# Mutating a minibinder against a LacI/GalR-like sensor domain

Target, a LacI/GalR-like transcriptional regulator sensor domain from Pseudomonadota: MPLAFTTSLHLAILGELLAQDPAIRAITCSADQLAQGVVVEALARGLRVPDDIAVCGFGNAEFSAHTVPSLTTVNVDGAAIGRLAGEMILARCRGETVPERIVDVGFEVVQRKSA

Starting binder, 92 residues: SDDEVDELFDELEDMVEEVFGDDEGNQLKNYYLLAFKALKEQFKNNPKKVKALKAFVAEAKKRFGKVDLDDEEEAIEFLREVLEEVIDIANN

Co-folded model of the target and the binder:
Amino acid sequence: MPLAFTTSLHLAILGELLAQDPAIRAITCSADQLAQGVVVEALARGLRVPDDIAVCGFGNAEFSAHTVPSLTTVNVDGAAIGRLAGEMILARCRGETVPERIVDVGFEVVQRKSA
Amino acid sequence: SDDEVDELFDELEDMVEEVFGDDEGNQLKNYYLLAFKALKEQFKNNPKKVKALKAFVAEAKKRFGKVDLDDEEEAIEFLREVLEEVIDIANN
Repeated sequence: MPLAFTTSLHLAILGELLAQDPAIRAITCSADQLAQGVVVEALARGLRVPDDIAVCGFGNAEFSAHTVPSLTTVNVDGAAIGRLAGEMILARCRGETVPERIVDVGFEVVQRKSA
Repeated sequence: SDDEVDELFDELEDMVEEVFGDDEGNQLKNYYLLAFKALKEQFKNNPKKVKALKAFVAEAKKRFGKVDLDDEEEAIEFLREVLEEVIDIANN
């Protein structure tokens, strides 16, 4: 059995991805709206989500809980990101050095039925 | 026939329009409309699936007449159930 393949879907459509690599079984999308499009295209092709192809979105948009299947996605705390960015800008304006390090802004996989 | 499939899916899409009304920017409305349009292709030239769909749409219309459209949660849950069954018919 071949290994499952995944790819990040940003601007491509499912048909073009499958034509290039028919072994794709999972797709992650940079936005829930793109993931919605992949799920709808899978329905048009008679592909079952997640059984034939798993789909994960990003952003935890309100509609994603109410689709069929409901969309597995990632919730990111936008307020925390905005606060961190603001602190970095202010530090630069004051001539302070912002330490270079990995900053964990927190995100959560919201497990639903699409993956 | 293809005319019969068109009529059945027009009925399903009418339910979506009644639940959401004239809210053209609503992402969930757009999802349901696109989902039904995508599924329609799986019923063309498949009389066994069309027969099953016809029976289901007739029952769904009766149930829809009893749905409280002012209760958003009830109305959206009804559409979810309808779409789930149409997907099941298309896949089996």

The target site combines helical residues (Q33, Q36, V39, V40, L43, A44, F63, H66) with loop residues (G46, L47, R48, T67, V68). The binder meets it with helices 2 and 4. All structures and binding effects here are computed predictions, not measurements. Each candidate mutates the best design so far, the incumbent, and is compared with it.

## Candidate 1

What does Q42M do in binder helix 2?

Result: It ranks lower. Q42 hydrogen-bonds to the backbone of target L43 and rests against G46, whereas the mutant cannot be placed reliably. This edge of the site may prefer a polar side chain.

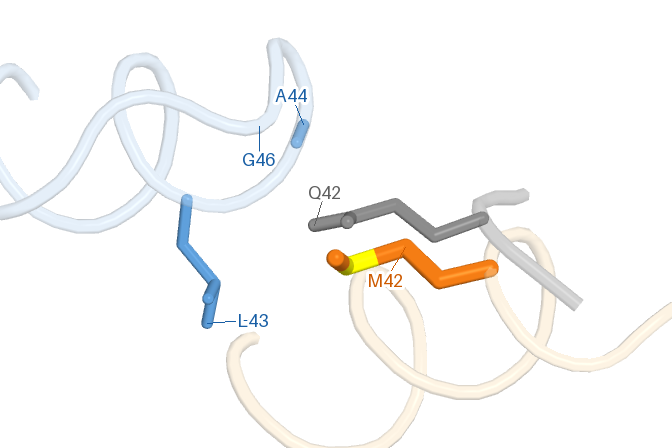
Q42M near target L43, A44 and G46, with the old side chain gray, the new one orange and target residues blue. Here and below, any dashes link polar atoms that lie close in one sampled model; only those that persist from model to model count as bonds in the text.

## Candidate 2

How do Y31R and A35V fare together in helix 2?

Result: The pair scores far below the incumbent. Y31 lies against target Q36, V40 and T67 and hydrogen-bonds to the V68 backbone, while A35 just grazes V40 and L43. No dependable pose emerges, and either the lost ring or the added bulk could be responsible.

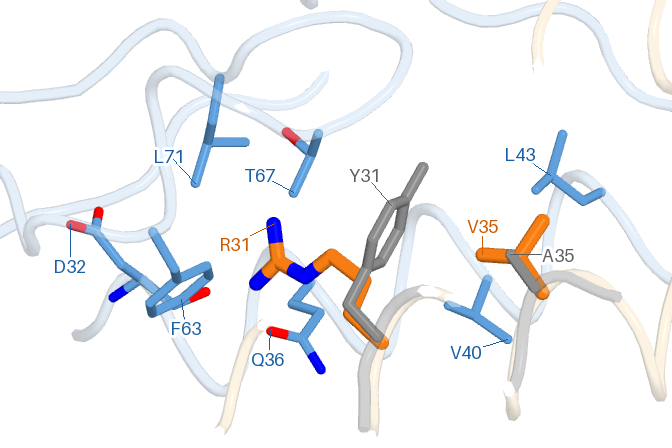
Y31R and A35V overlaid on the earlier pose, near target Q36, V40, L43 and T67.

## Candidate 3

What happens with A35Y alone?

Result: It is predicted to be severely damaging. Alanine's light contact with target V40 and L43 might suggest a cavity to fill, yet tyrosine leaves the binder's placement uncertain. The gap is probably too narrow for a ring.

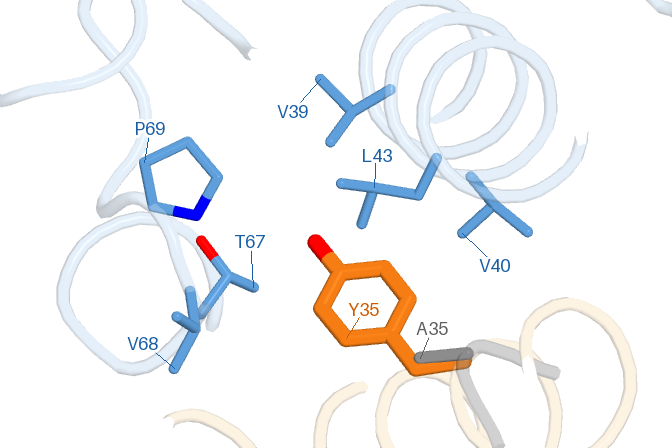
A35Y among target V39, V40, L43 and V68.

## Candidate 4

And what about A35L?

Result: This also ranks far lower, without a trustworthy pose. Leucine is chemically suited to target V40 and L43, so size is the likelier problem. Alanine may be what lets helix 2 sit close.

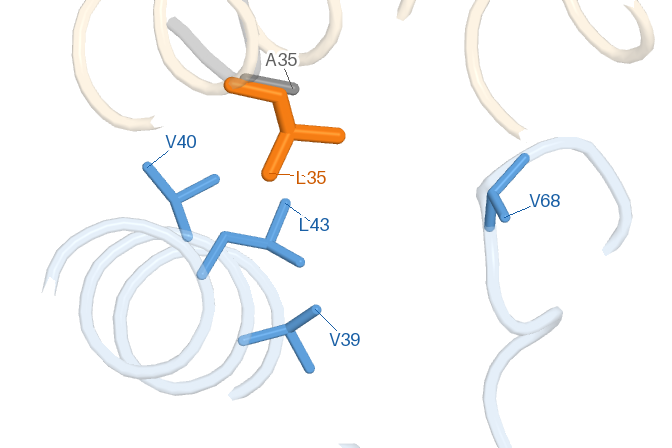
A35L overlaid on the earlier pose, near target V39, V40, L43 and V68.

## Candidate 5

What follows from combining A38N with Q42M?

Result: The candidate scores below the incumbent. A38 touches target V40, L43 and A44, but N38 loses L43. M42 meets A44 in place of glutamine's L43 hydrogen bond and G46 contact. Q42M already ranks lower alone, so the effect of placing an amide on this nonpolar patch is unclear.

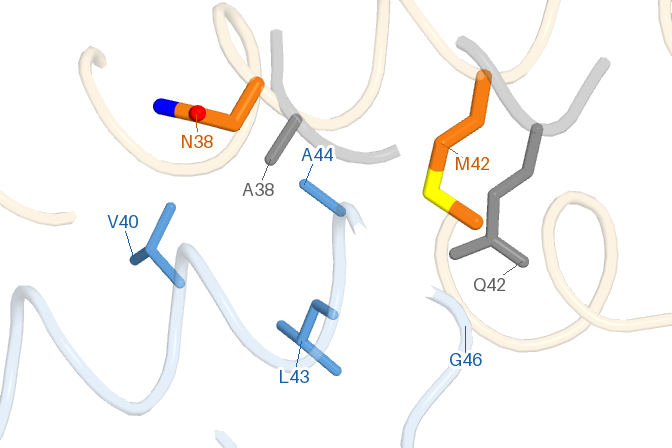
A38N and Q42M beside target V40, L43, A44 and G46.

## Candidate 6

How does Q27M in helix 2 fare with E84L in helix 4?

Result: The combination is predicted to be damaging. In the incumbent, Q27 contacts target Q33 and F63, and E84 contacts V68. The mutant's pose is unresolved. Both mutations remove polar groups that may suit partly exposed positions, but their effects cannot be separated.

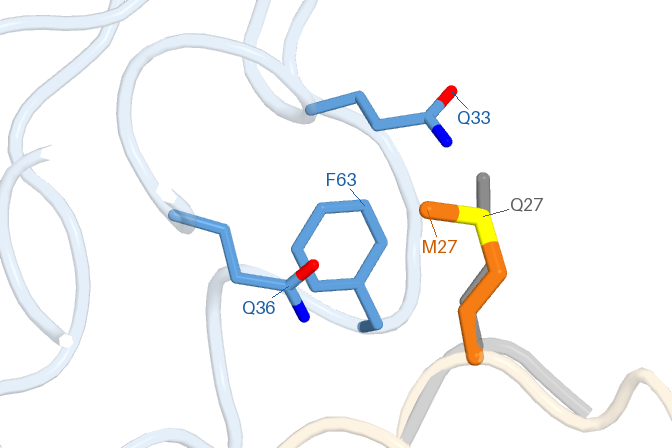
Q27M near target Q33, Q36 and F63.

## Candidate 7

What do Y31H in helix 2 and R80E in helix 4 do?

Result: They are predicted to be tolerated, ranking about level, and the incumbent stays. H31 keeps the hydrogen bond to the target V68 backbone and adds one to Q36, but gives up V40. E80 still touches V68 and hydrogen-bonds to target H66. Binder L28 trades F63 for T67, while Y32 gains V68 and I87 loses it. The gains and losses plausibly cancel.

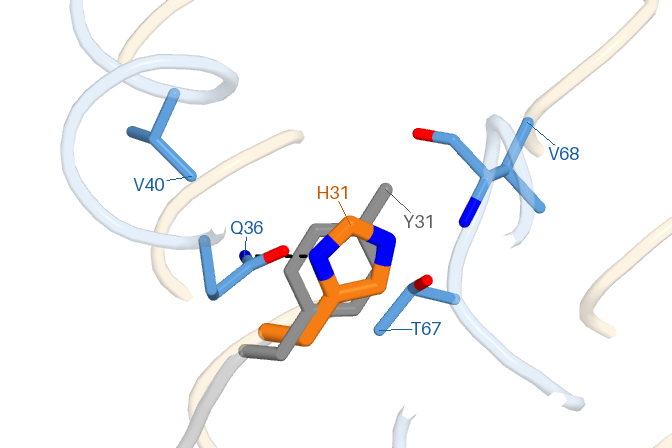
Y31H with target Q36, V40, T67 and V68.

## Candidate 8

What is the effect of L34N with L39I, both in helix 2?

Result: The pair ranks higher and is carried forward. N34 touches target V40 and I39 touches L43, just as the leucines do, while binder Q42 loses its hydrogen bond to L43. These contacts do not explain the gain, and neither mutation can be credited individually.

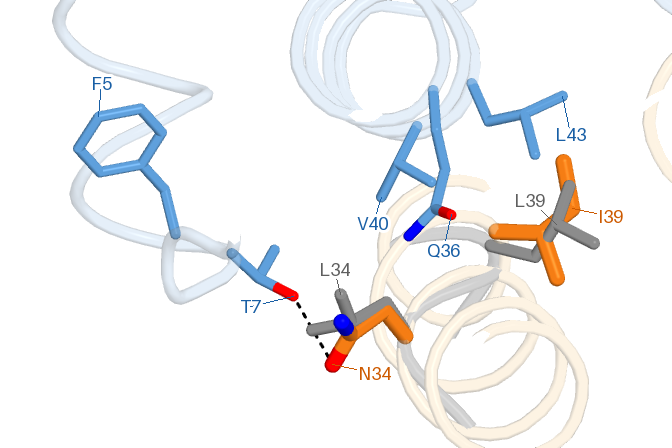
L34N and L39I, with the old binder overlaid on the new pose, near target Q36, V40 and L43.

## Candidate 9

How does helix 2 respond to Y32F plus E41N?

Result: The candidate ranks far lower. Y32 hydrogen-bonds to the backbone of target H66, which F32 only brushes. Binder E41 grazes A44, and N41 has no stable partner. The binder shifts, losing I39's contact with L43 and the hydrogen bonds from Q27 to Q33 and from Q42 to the A44 backbone. Tyrosine's hydroxyl may anchor the pose, though E41N could contribute.

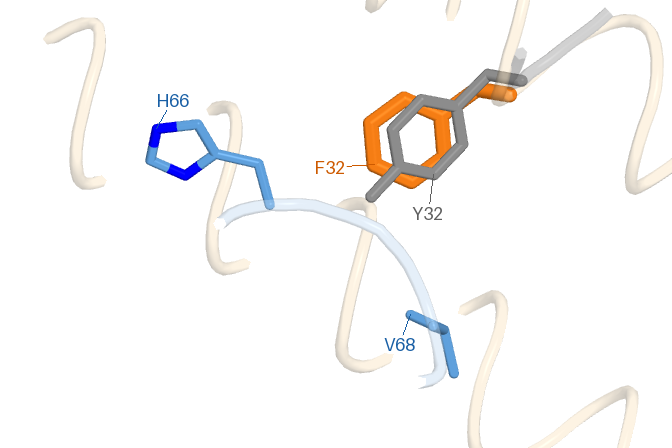
Y32F beside target H66 and V68.

## Candidate 10

What does N91R do at the end of helix 4?

Result: It is predicted to be advantageous and joins the incumbent. N91 hardly reaches target R48, whereas R91 lies against it and hydrogen-bonds to the L47 backbone. Arginine's reach probably explains the gain, despite the like charge nearby and the loss of binder Q42's contact with G46 and I87's with V68.

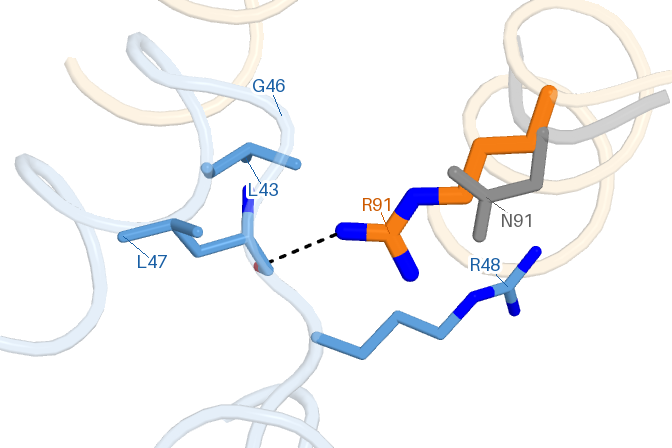
N91R near target L43, G46, L47 and R48.

## Candidate 11

What comes of Y31F together with Q42R?

Result: This candidate scores above the incumbent and replaces it. F31 gives up the hydrogen bond to the target V68 backbone but packs against V39 and V68 as well as Q36, V40 and T67. R42 rests on G46 instead of making the L43 hydrogen bond Q42 shows in this incumbent. Binder L28 gains T67, and Y32 gains V68. Fuller nonpolar packing may outweigh the lost bonds, although neither mutation is tested alone.

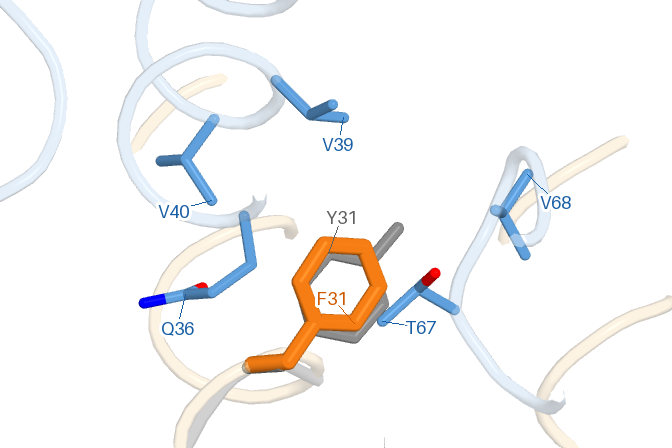
Y31F among target Q36, V39, V40, T67 and V68.

## Candidate 12

How does F31Y fare alongside A38K?

Result: The pair is predicted to be strongly damaging. Y31 regains its hydrogen bond to the target V68 backbone but loses packing with V39 and V68. K38 leaves A44, touches V40 and forms a salt bridge with target E41. Binder L28, Y32 and N34 lose T67, V68 and V40, respectively. The new polar bonds apparently cannot offset the looser fit, whichever mutation causes it.

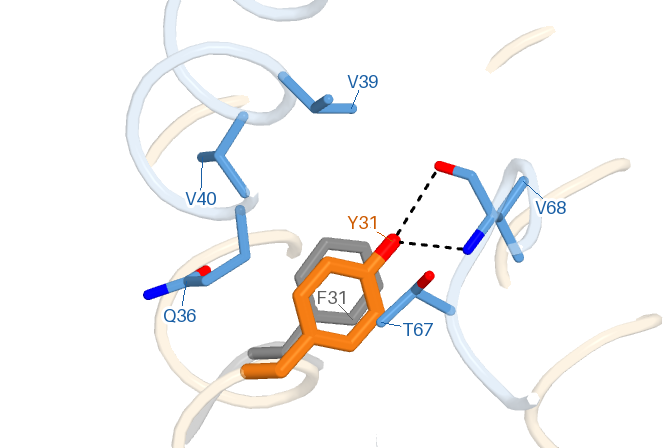
F31Y with target Q36, V39, V40, T67 and V68.

## Candidate 13

What do Q27Y and N34L do in helix 2?

Result: They rank lower. Y27 contacts target Q33 and F63 and hydrogen-bonds to Q36 through its backbone, but lacks glutamine's hydrogen bond to Q33. L34 touches V40, as N34 does. The lost bond or the return to leucine could account for the drop.

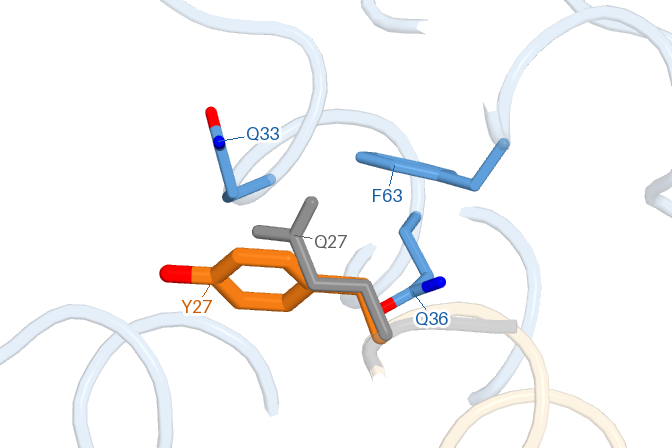
Q27Y near target Q33, Q36 and F63.

## Candidate 14

What happens when F31I accompanies E84R?

Result: The candidate falls far below the incumbent, with no reliable binding pose. F31 spans target Q36, V39, V40, T67 and V68, a surface that branched isoleucine may cover poorly. E84R reverses a charge beside target V68 and could share responsibility.

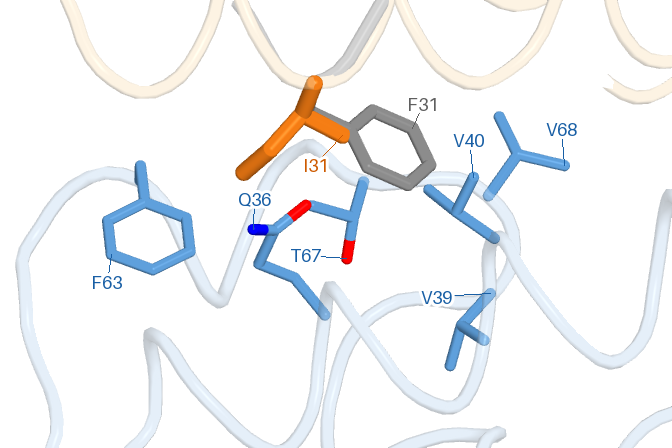
F31I overlaid on the earlier pose, near target Q36, V39, V40, T67 and V68.

## Candidate 15

What about F31K by itself?

Result: It ranks far lower, and its placement is uncertain. Lysine puts a flexible, charged chain where a flat ring meets target V39, V40 and V68. Burying that charge while losing the ring is probably costly.

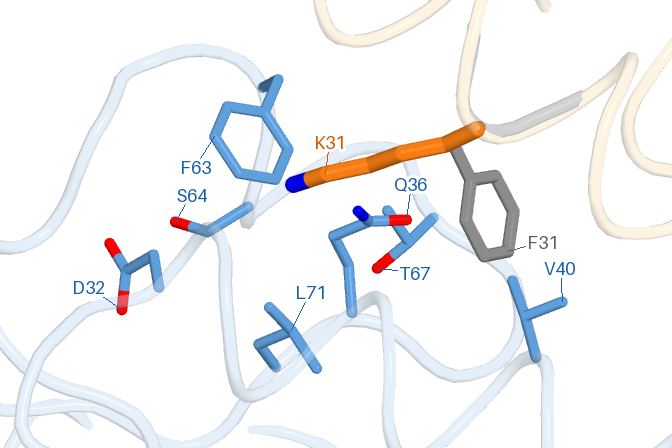
F31K overlaid on the earlier pose, near target Q36, V40, F63 and T67.

## Candidate 16

How do A35I and A38P fare in helix 2?

Result: Together they are predicted to be highly damaging, and no credible pose is found. Isoleucine may crowd target V40 and L43, which A35 only skims. Proline replaces the alanine touching target A44 and lacks the backbone NH that a helix needs, so either mutation could be at fault.

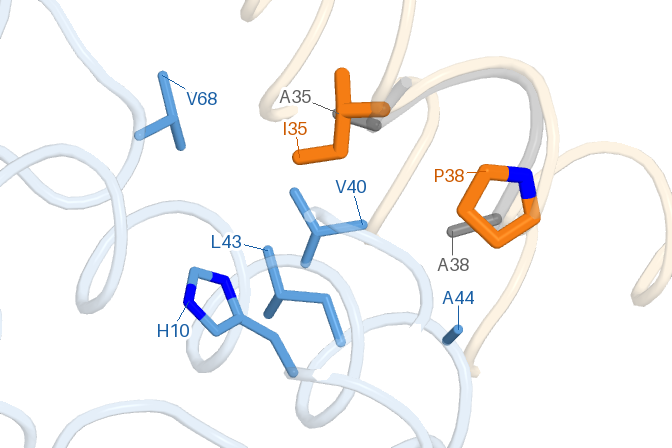
A35I and A38P near target V40, L43 and A44.

## The final design

Candidate 11 is the best overall, carrying Y31F, L34N, L39I, Q42R and N91R. It ranks far above the starting binder, and its interface is predicted with confidence.

Final binder: SDDEVDELFDELEDMVEEVFGDDEGNQLKNFYLNAFKAIKERFKNNPKKVKALKAFVAEAKKRFGKVDLDDEEEAIEFLREVLEEVIDIARN

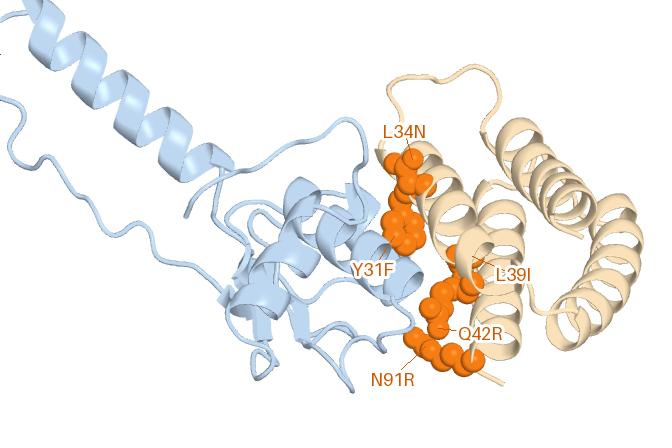
The final complex, with the target pale blue, the binder pale orange and side chains that differ from the start as orange spheres.

## What this target wants

The predictions favor an aromatic ring at binder position 31, covering target Q36, V39, V40, T67 and V68. The best design uses phenylalanine, and tyrosine and histidine also fit. Nearby, they favor alanine at 35 and 38, where helix 2 approaches target V40, L43 and A44. The evidence is firmest at 35, where larger residues rank far lower even alone.

Around this center, the favored binder keeps Q27 hydrogen-bonded to target Q33, Y32 hydrogen-bonded to the H66 backbone, and L28 against F63, H66 and T67. N34 and I39 are supported only as a pair. Long polar side chains appear to suit the target's G46 to R48 loop, with binder R42 on G46 and R91 on R48. Helix 4 also supplies I76 against target H66, R80, L83 and E84 against V68, and I87 against L43.

The predictions argue against bulk at binder position 35, lysine at 31 and methionine at 42. Less certainly, since these mutations come in pairs, they disfavor arginine or isoleucine at 31, removing Y32's hydroxyl, and replacing Q27, A38 or E84.